An antibody Fv against the Toprim domain of a Zymomonas mobilis 65 kDa protein

The surface covered by this antibody lies on the Toprim domain of the 65 kDa protein from Zymomonas mobilis subsp. mobilis. It comprises a loop rich in serine and threonine, the basic start of the helix that follows, a cluster of acidic side chains, and a second helix that carries an arginine among nonpolar residues.

Target sequence: YDLYIAESAIDAISVVGFLSPEKIKAGVKLLSTSGVRTSLTKTLRKIVEKASSVHIAYDWDAVGQRAASLLVGAIKAAFPTKKVENWLPP

Starting antibody: VH: QVQLVQSGAEVKKPGASVKVSCKASGYDFEYYEMHWVRQAPGQGLEWMGYIVPDYGITKYNEKFKGKATMTSDTSASTAYMELSSLRSDDTAVYYCARTGRRTFAMEYWGQGTTVTVSS VL: DIVMTQSPSTLSASVGDRVTITCKASQSIKLLLAWYQQKPGKAPKLLISDASNLQSGVPSRFSGSGSGTEFTLTISSLQPDDFATYFCQQAMLDPPTFGQGTKLEIK

In silico complex, binder last:
């Protein structure tokens, strides 16, 4: 599945509005971290491990972008071949 | 509500070790890093590092690599910091701290643990 | 490491005064600055996050402003409870670093 990680459930739902129906049918998983997360916990690591790609959809402010950068780095360190991006809606 | 309760004051001789504990309550312990901050007498604050509970992933300020070892016990909701080869300049108050839900600022602090190193 | 420089180091003021404390960063930290209050023998208390976000339970006489490299903490009408040391902290890069502190003394 393609994993999208957002700060809240409302933000996660908003991501769906930017995805094509074909992409949704191919498999999308939405996760809310209820705030920002900069490192992998045991639970988040298991979810990330199963994903074919990971998209960090945190807010475009300074806190969100720093958190996104750190989380991308943590995921790449744990899973060097994982497709991971700081996702910006179109 | 979020509480961080630290172990009591310690008096140690040079060369000894000390292990400070920080018991967390009021939140999911494994969800947040636990940070450690020191304050030498009459001095400012220095960030020492953090531990991610559960996995034991750590990040240390370069200044404290080899001095500090951070561990945790998720079943006890407790973080630990061990200081080795104590010297008189390790005399300080040591705080555990946790960031807020949407900030990198330290919103929650333990009461501090005074470690005194004297002959 | 990002160096945080506070001014003044000590500030004397009277109850009712408007006081301002300045914090300068050695490079841009955008809005990622926090202000803490610390009283003798106590842990620091977070007052303001992200340059201007007042924490819950902090009196509205406290305010923060600034961005980039220069930031201010303002107390609009000083109260006796505000007698403390104040620290800024950058949250832009690891290691997070603190200013050296400003001791606020009542005349």
């Amino acid at each position: 599945y393609d994993l999208y990680i957002a700060e809240s459930a409302i933000d996660a739902i908003s991501v769906v509005g930017f995805l094509s129906p074909e992409k949704i049918k191919a498999g999308v998983k939405l996760l809310s971290t209820s705030g920002v997360r900069t490192s992998l916990t045991k639970t988040l690591r298991k979810i990330v491990e199963k994903a074919s790609s990971v998209h960090i959809a945190y807010d475009w402010d300074a806190v969100g972008q720093r958190a996104a950068s750190l989380l991308v780095g943590a995921i790449k360190a744990a899973f060097p071949t994982k497709k991971v991006e700081n996702w910006l809606p179109p | 509500q979020v509480q961080l309760v630290q172990s009591g004051a310690e008096v140690k001789k040079p060369g000894a070790s000390v292990k400070v504990s920080c018991k967390a309550s009021g939140y999911d312990f494994e969800y947040y890093e636990m940070h450690w901050v020191r304050q030498a007498p009459g001095q400012g604050l220095e960030w020492m590092g953090y531990i991610v509970p559960d996995y034991g992933i750590t990040k240390y300020n370069e200044k404290f690599k080899g001095k500090a070892t951070m561990t945790s016990d998720t079943s006890a909701s407790t973080a630990y910091m061990e200081l080795s080869s104590l010297r008189s300049d390790d005399t300080a108050v040591y705080y555990c701290a946790r960031t807020g839900r949407r900030t990198f600022a330290m919103e929650y602090w333990g009461q501090g643990t005074t470690v005194t190193v004297s002959s | 490491d990002i160096v945080m420089t506070q001014s003044p180091s000590t500030l004397s003021a009277s109850v009712g005064d408007r006081v301002t404390i300045t914090c300068k960063a050695s490079q841009s930290i955008k809005l990622l600055l926090a202000w803490y209050q610390q009283k003798p023998g106590k842990a620091p208390k977070l007052l303001i996050s992200d340059a201007s976000n007042l924490q819950s339970g902090v009196p509205s006489r406290f305010s923060g402003s600034g961005s980039g490299t220069e930031f201010t903490l303002t107390i609009s009408s000083l109260q006796p409870d505000d007698f403390a040391t104040y620290f800024c902290q950058q949250a832009m890069l690891d290691p997070p670093t603190f200013g050296q502190g400003t001791k606020l003394e009542i005349k």

All structures and binding changes described here are computed predictions rather than measurements. Numbering is sequential along each chain, and antibody residues are marked VH or VL. Each candidate is made from, and compared with, the best design so far, called the template.

At the outset, CDR-H3 places VH Arg102 among the target's Glu7, Asp59 and Asp61, and VH Phe104 against the second helix. The light chain meets Ala62, Val63 and Arg66 on that helix, while CDR-H1 and CDR-H2 cover the target from Arg37 to Arg45.

The first candidate combines VH Tyr31Glu in CDR-H1 with VL Leu93Ser in CDR-L3, and judged against the starting design it confers improved predicted binding. The tyrosine rests against the target's Arg37, whereas the glutamate hydrogen bonds to Thr41 and Thr43, whose hydroxyls suit a carboxylate. Nearby, VH Glu30 replaces VH Asp54 as the salt-bridge partner of target Lys42, and VH Val52 meets target Thr41. VH Tyr55 gives up its hydrogen bond to target Arg45, and VH Arg101 its contact with Ser34. VL residue 93 only grazes target Arg66 in either form, so the VH mutation is the likelier cause, although neither is tested alone. Both enter the template.

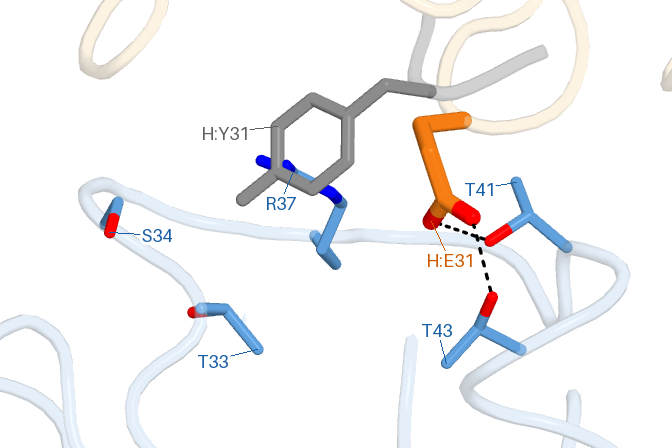
VH Tyr31Glu, with the old side chain in gray, the new one in orange, and target residues including Arg37, Thr41 and Thr43 in blue. Each close-up shows one of several predicted models, with close polar atoms joined by dashes; the text counts only contacts that most of the models share.

The computed verdict on VH Arg102Lys, in CDR-H3, is reduced binding. Arginine forms salt bridges with the target's Glu7, Asp59 and Asp61 and lies against Val63. Lysine keeps only the bridge to Glu7 and touches Gly35. The charge is the same, which suggests that a compact ammonium group cannot span this acidic cluster as the broad guanidinium does.

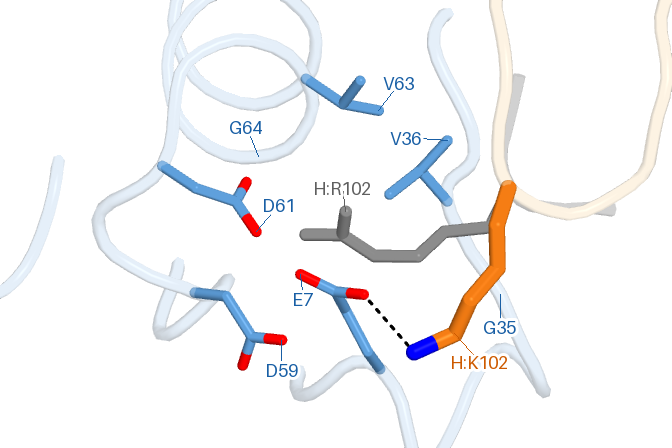
VH Arg102Lys with target Glu7, Gly35, Asp59, Asp61 and Val63.

In the VH Arg102Tyr candidate, the modelled interaction with the target is weakened. The tyrosine settles against target Ser34 and Gly35 and hydrogen bonds to the Gly35 backbone, while VH Val52 shifts from target Thr41 to Ser39. These neutral contacts apparently do not repay the loss of the salt bridges, and the template keeps its arginine.

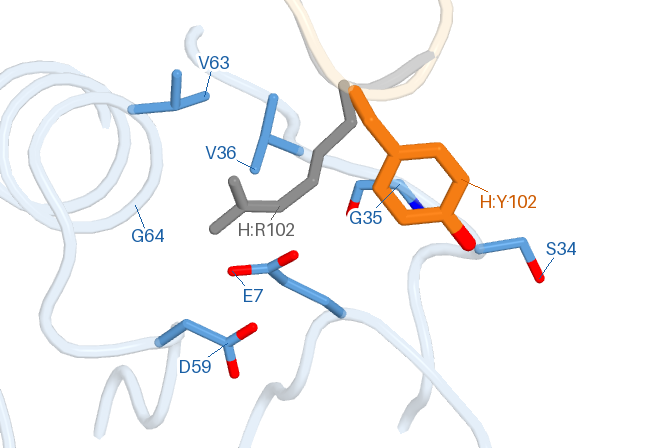
VH Arg102Tyr with target Glu7, Ser34, Gly35 and Asp59.

The predicted binding outcome for VL Asp50Met, in CDR-L2, is a loss. Aspartate scarcely reaches the target's Val63, and methionine packs against it. A nonpolar side chain beside a valine would ordinarily seem favorable, so the contacts do not explain this result. The mutation is set aside.

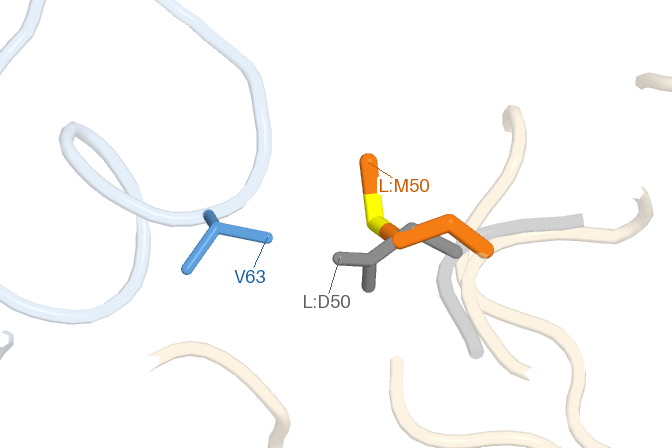
VL Asp50Met beside target Val63.

Against the template, VH Arg101Lys in CDR-H3 is predicted to leave binding about the same. Either residue makes a hydrogen bond from its own backbone to that of target Val36. Such a bond does not involve the side chain, which probably explains why lysine is tolerated here. The template stays as it is.

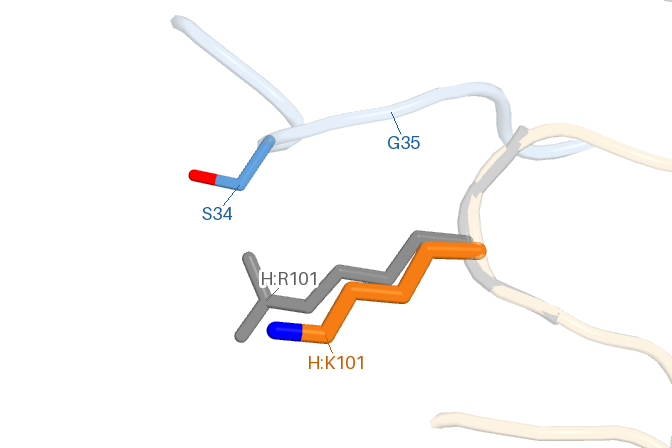
VH Arg101Lys near target Ser34 and Gly35.

When VH Val52Asn in CDR-H2 is paired with VL Ile29Lys in CDR-L1, predicted binding worsens. The valine's packing against target Thr41 gives way to a hydrogen bond from asparagine to Ser39. VH Asp54 gains contacts with target Thr41 and the Lys42 backbone, and VH Arg101 with Ser34. However, VH Glu31 loses its hydrogen bonds to target Thr41 and Thr43, and VH Glu30 no longer lies against Lys42. VL residue 29 has no lasting contact with the target in either form, though lysine could unsettle its own loop. Either mutation may be responsible, and neither is kept.

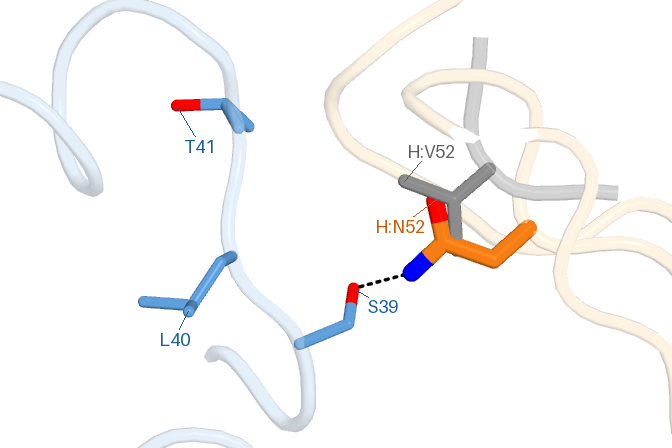
VH Val52Asn with target Ser39, Leu40 and Thr41.

Judged against the template, VH Arg102His confers diminished binding in the prediction. Histidine touches target Gly35 but retains none of the arginine's contacts with the acidic cluster or Val63. It is shorter and mostly uncharged at neutral pH, and both properties plausibly count against it.

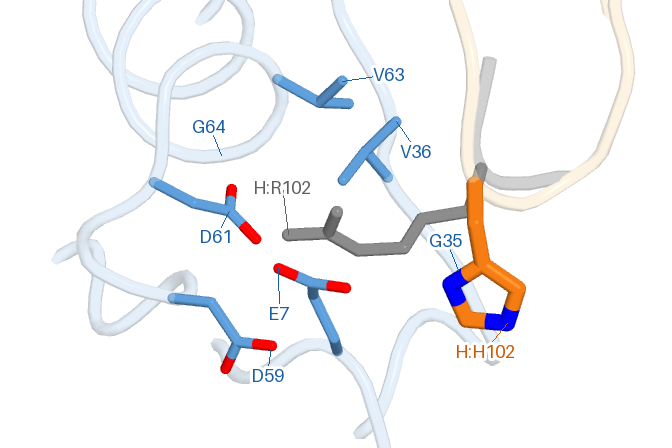
VH Arg102His with target Glu7, Gly35, Asp59 and Asp61.

The verdict on VL Asp94Pro, in CDR-L3, is greatly reduced predicted binding. The aspartate forms a salt bridge with target Arg66. Proline removes that charge and restricts the backbone of a loop that also hydrogen bonds to Arg66 through VL Ala91 and VL Met92. Both effects may matter, but this candidate cannot be placed reliably on the target, so its contacts are unknown.

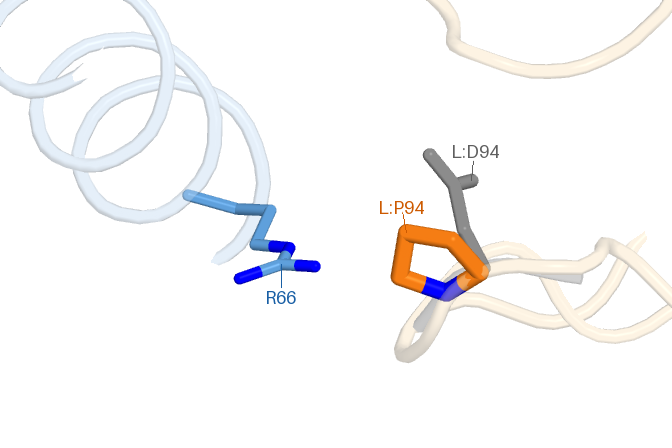
VL Asp94Pro with target Arg66.

In the candidate carrying VH Asp54Glu in CDR-H2 and VH Phe104Tyr in CDR-H3, the computed interaction is severely weakened. Either acid at VH position 54 rests against target Lys42. The phenylalanine fits among the target's Thr38, Val63, Arg66, Ala67 and Leu70, whereas tyrosine keeps only Thr38 and Arg66. A hydroxyl is costly to bury among nonpolar groups, which makes the tyrosine the likelier cause, though the pairing leaves this unproven. Both mutations are dropped.

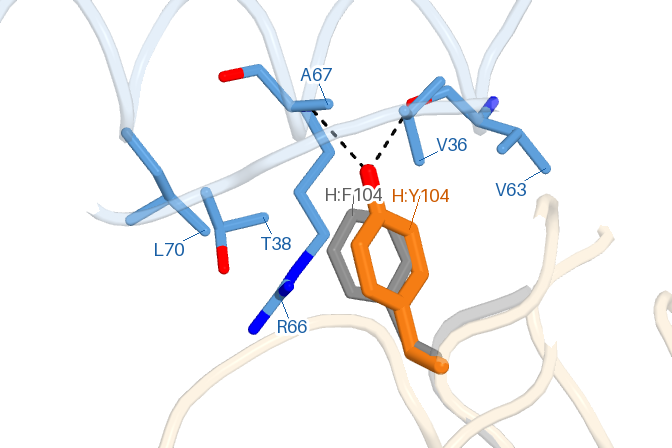
VH Phe104Tyr with target Thr38, Val63, Arg66, Ala67 and Leu70.

For VH Arg102Asn, with the template as the point of comparison, the expected outcome is a large loss of binding. No dependable bound structure emerges. From chemistry alone, a short neutral amide seems unable to replace the arginine's reach and charge at target Glu7, Asp59 and Asp61.

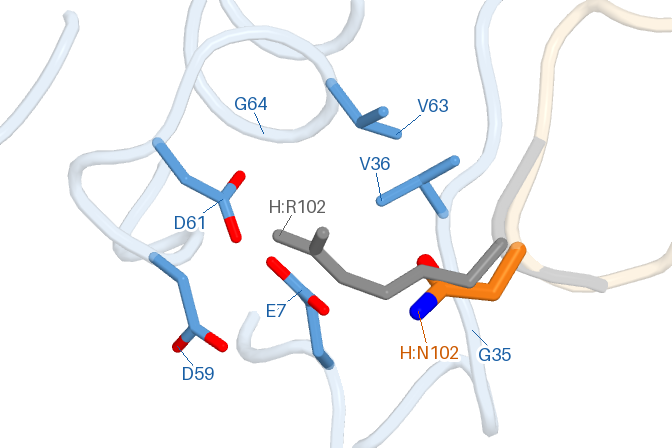
VH Arg102Asn with target Glu7, Asp59, Asp61 and Val63.

VL Asp94Gln is predicted to leave the antibody a poorer binder than the template. The salt bridge to target Arg66 dwindles to a glancing contact, and elsewhere VH Glu30 loses its packing against target Lys42. Glutamine removes the charge without constraining the backbone as proline does, so the two results together suggest that the carboxylate itself is valuable.

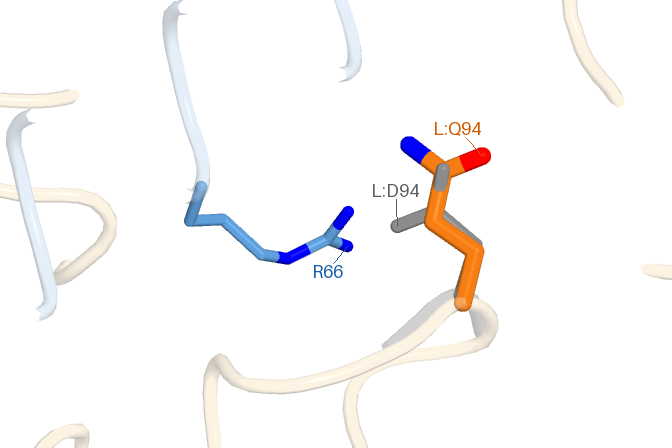
VL Asp94Gln beside target Arg66.

With VH Arg102Val in CDR-H3 and VL Ala91Tyr in CDR-L3 together, modelled binding worsens sharply. The complex is too uncertain for new contacts to be assigned. Valine cannot form the arginine's salt bridges, and a bulky tyrosine might disturb the backbone hydrogen bond from VL residue 91 to target Arg66. Their effects cannot be separated, and neither is carried forward.

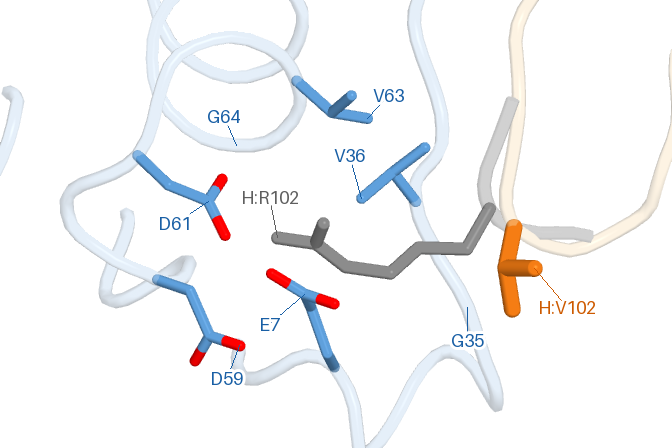
VH Arg102Val with target Glu7, Asp59, Asp61 and Val63.

Compared with the template, VL Leu31Thr in CDR-L1 confers improved predicted binding. Leucine makes no consistent contact with the target, while threonine just brushes Ala62, and VL Asp50 now packs against target Val63. The smaller side chain may let the light chain sit more comfortably on this helix. That reading is tentative, since contact with Val63 was not enough in the VL Asp50Met candidate. The threonine joins the template.

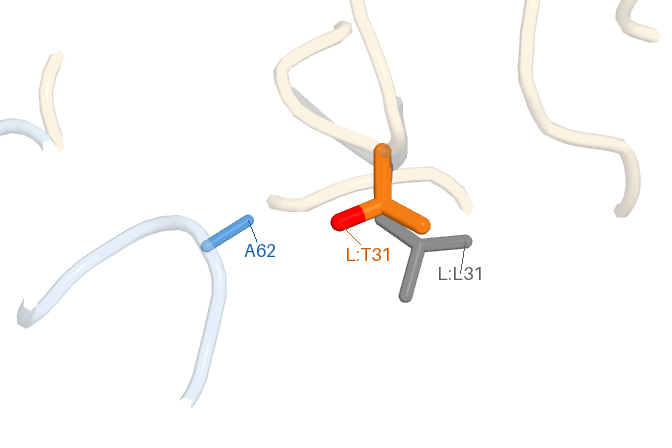
VL Leu31Thr near target Ala62.

The computed verdict on VH Glu30Leu, in CDR-H1, is reduced binding. Glutamate lies along target Lys42 and pairs with its charge, whereas leucine only skims Thr41. VH Glu31 also loses its hydrogen bonds to the side chain and backbone of target Thr43, and VH Val52 parts from Thr41. The salt bridge thus appears to hold neighboring contacts in place, and the glutamate is retained.

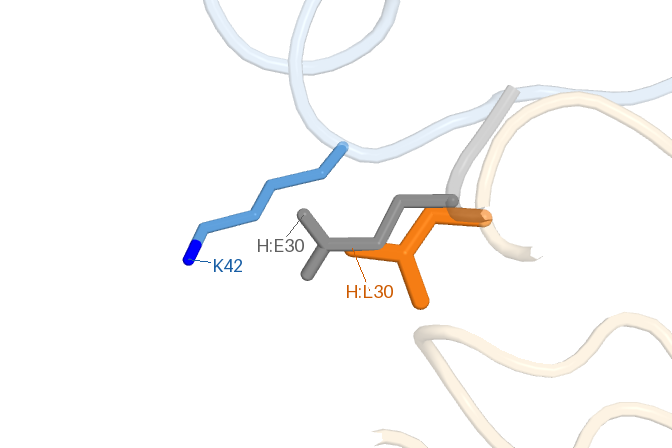
VH Glu30Leu with target Lys42.

In the VH Tyr55Trp candidate, altered in CDR-H2, the predicted interaction is strengthened. Tyrosine leans only on target Arg45, while tryptophan keeps that contact and extends to Leu40 and Ala78. VH Asp54 also gains a salt bridge with Arg45. The larger indole probably covers nonpolar surface that the tyrosine leaves open, and the mutation is kept.

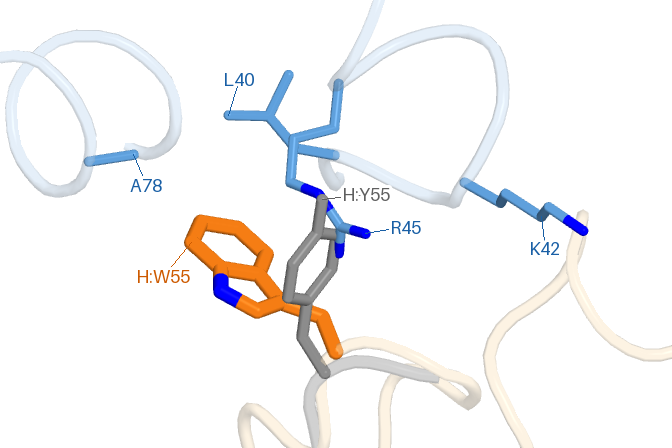
VH Tyr55Trp with target Leu40, Lys42, Arg45 and Ala78.

The best design therefore carries VH Tyr31Glu, VH Tyr55Trp, VL Leu31Thr and VL Leu93Ser. It is predicted to bind far better than the starting antibody, with moderate confidence in the modelled interface.

Final antibody: VH: QVQLVQSGAEVKKPGASVKVSCKASGYDFEEYEMHWVRQAPGQGLEWMGYIVPDWGITKYNEKFKGKATMTSDTSASTAYMELSSLRSDDTAVYYCARTGRRTFAMEYWGQGTTVTVSS VL: DIVMTQSPSTLSASVGDRVTITCKASQSIKTLLAWYQQKPGKAPKLLISDASNLQSGVPSRFSGSGSGTEFTLTISSLQPDDFATYFCQQAMSDPPTFGQGTKLEIK

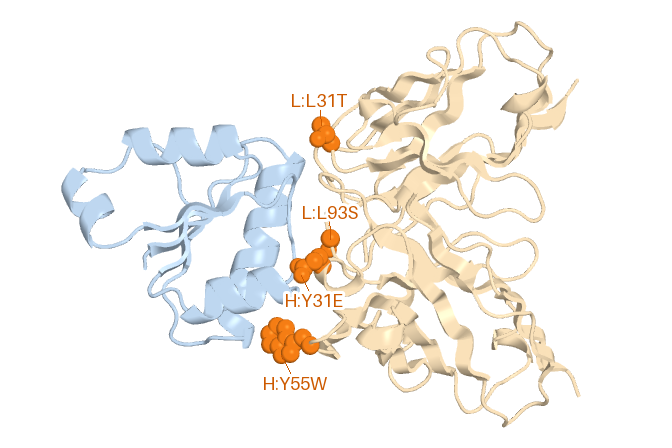
The whole final complex, with the target in pale blue, the antibody in pale orange, and side chains that differ from the start as orange spheres.

The predictions favor a binder that brings arginine at VH 102 to the target's Glu7, Asp59 and Asp61, and phenylalanine at VH 104 to the nonpolar patch of Val63, Ala67 and Leu70. Target Arg66 is best met by aspartate at VL 94, together with the backbone of CDR-L3. Around target Thr41, Lys42 and Thr43, they favor glutamate at VH 30 and probably at VH 31. A large aromatic side chain at VH 55 suits target Leu40, Arg45 and Ala78, and the smaller threonine is preferred to leucine at VL 31. VH 101, which contacts the target through its backbone, accepts arginine or lysine.

The same predictions argue against replacing VH Arg102, even with lysine, against removing the charge of VH Glu30 or VL Asp94, and against methionine at VL 50. Tyrosine at VH 104 or VL 91, asparagine at VH 52 and lysine at VL 29 also call for caution, although each appears only alongside another mutation.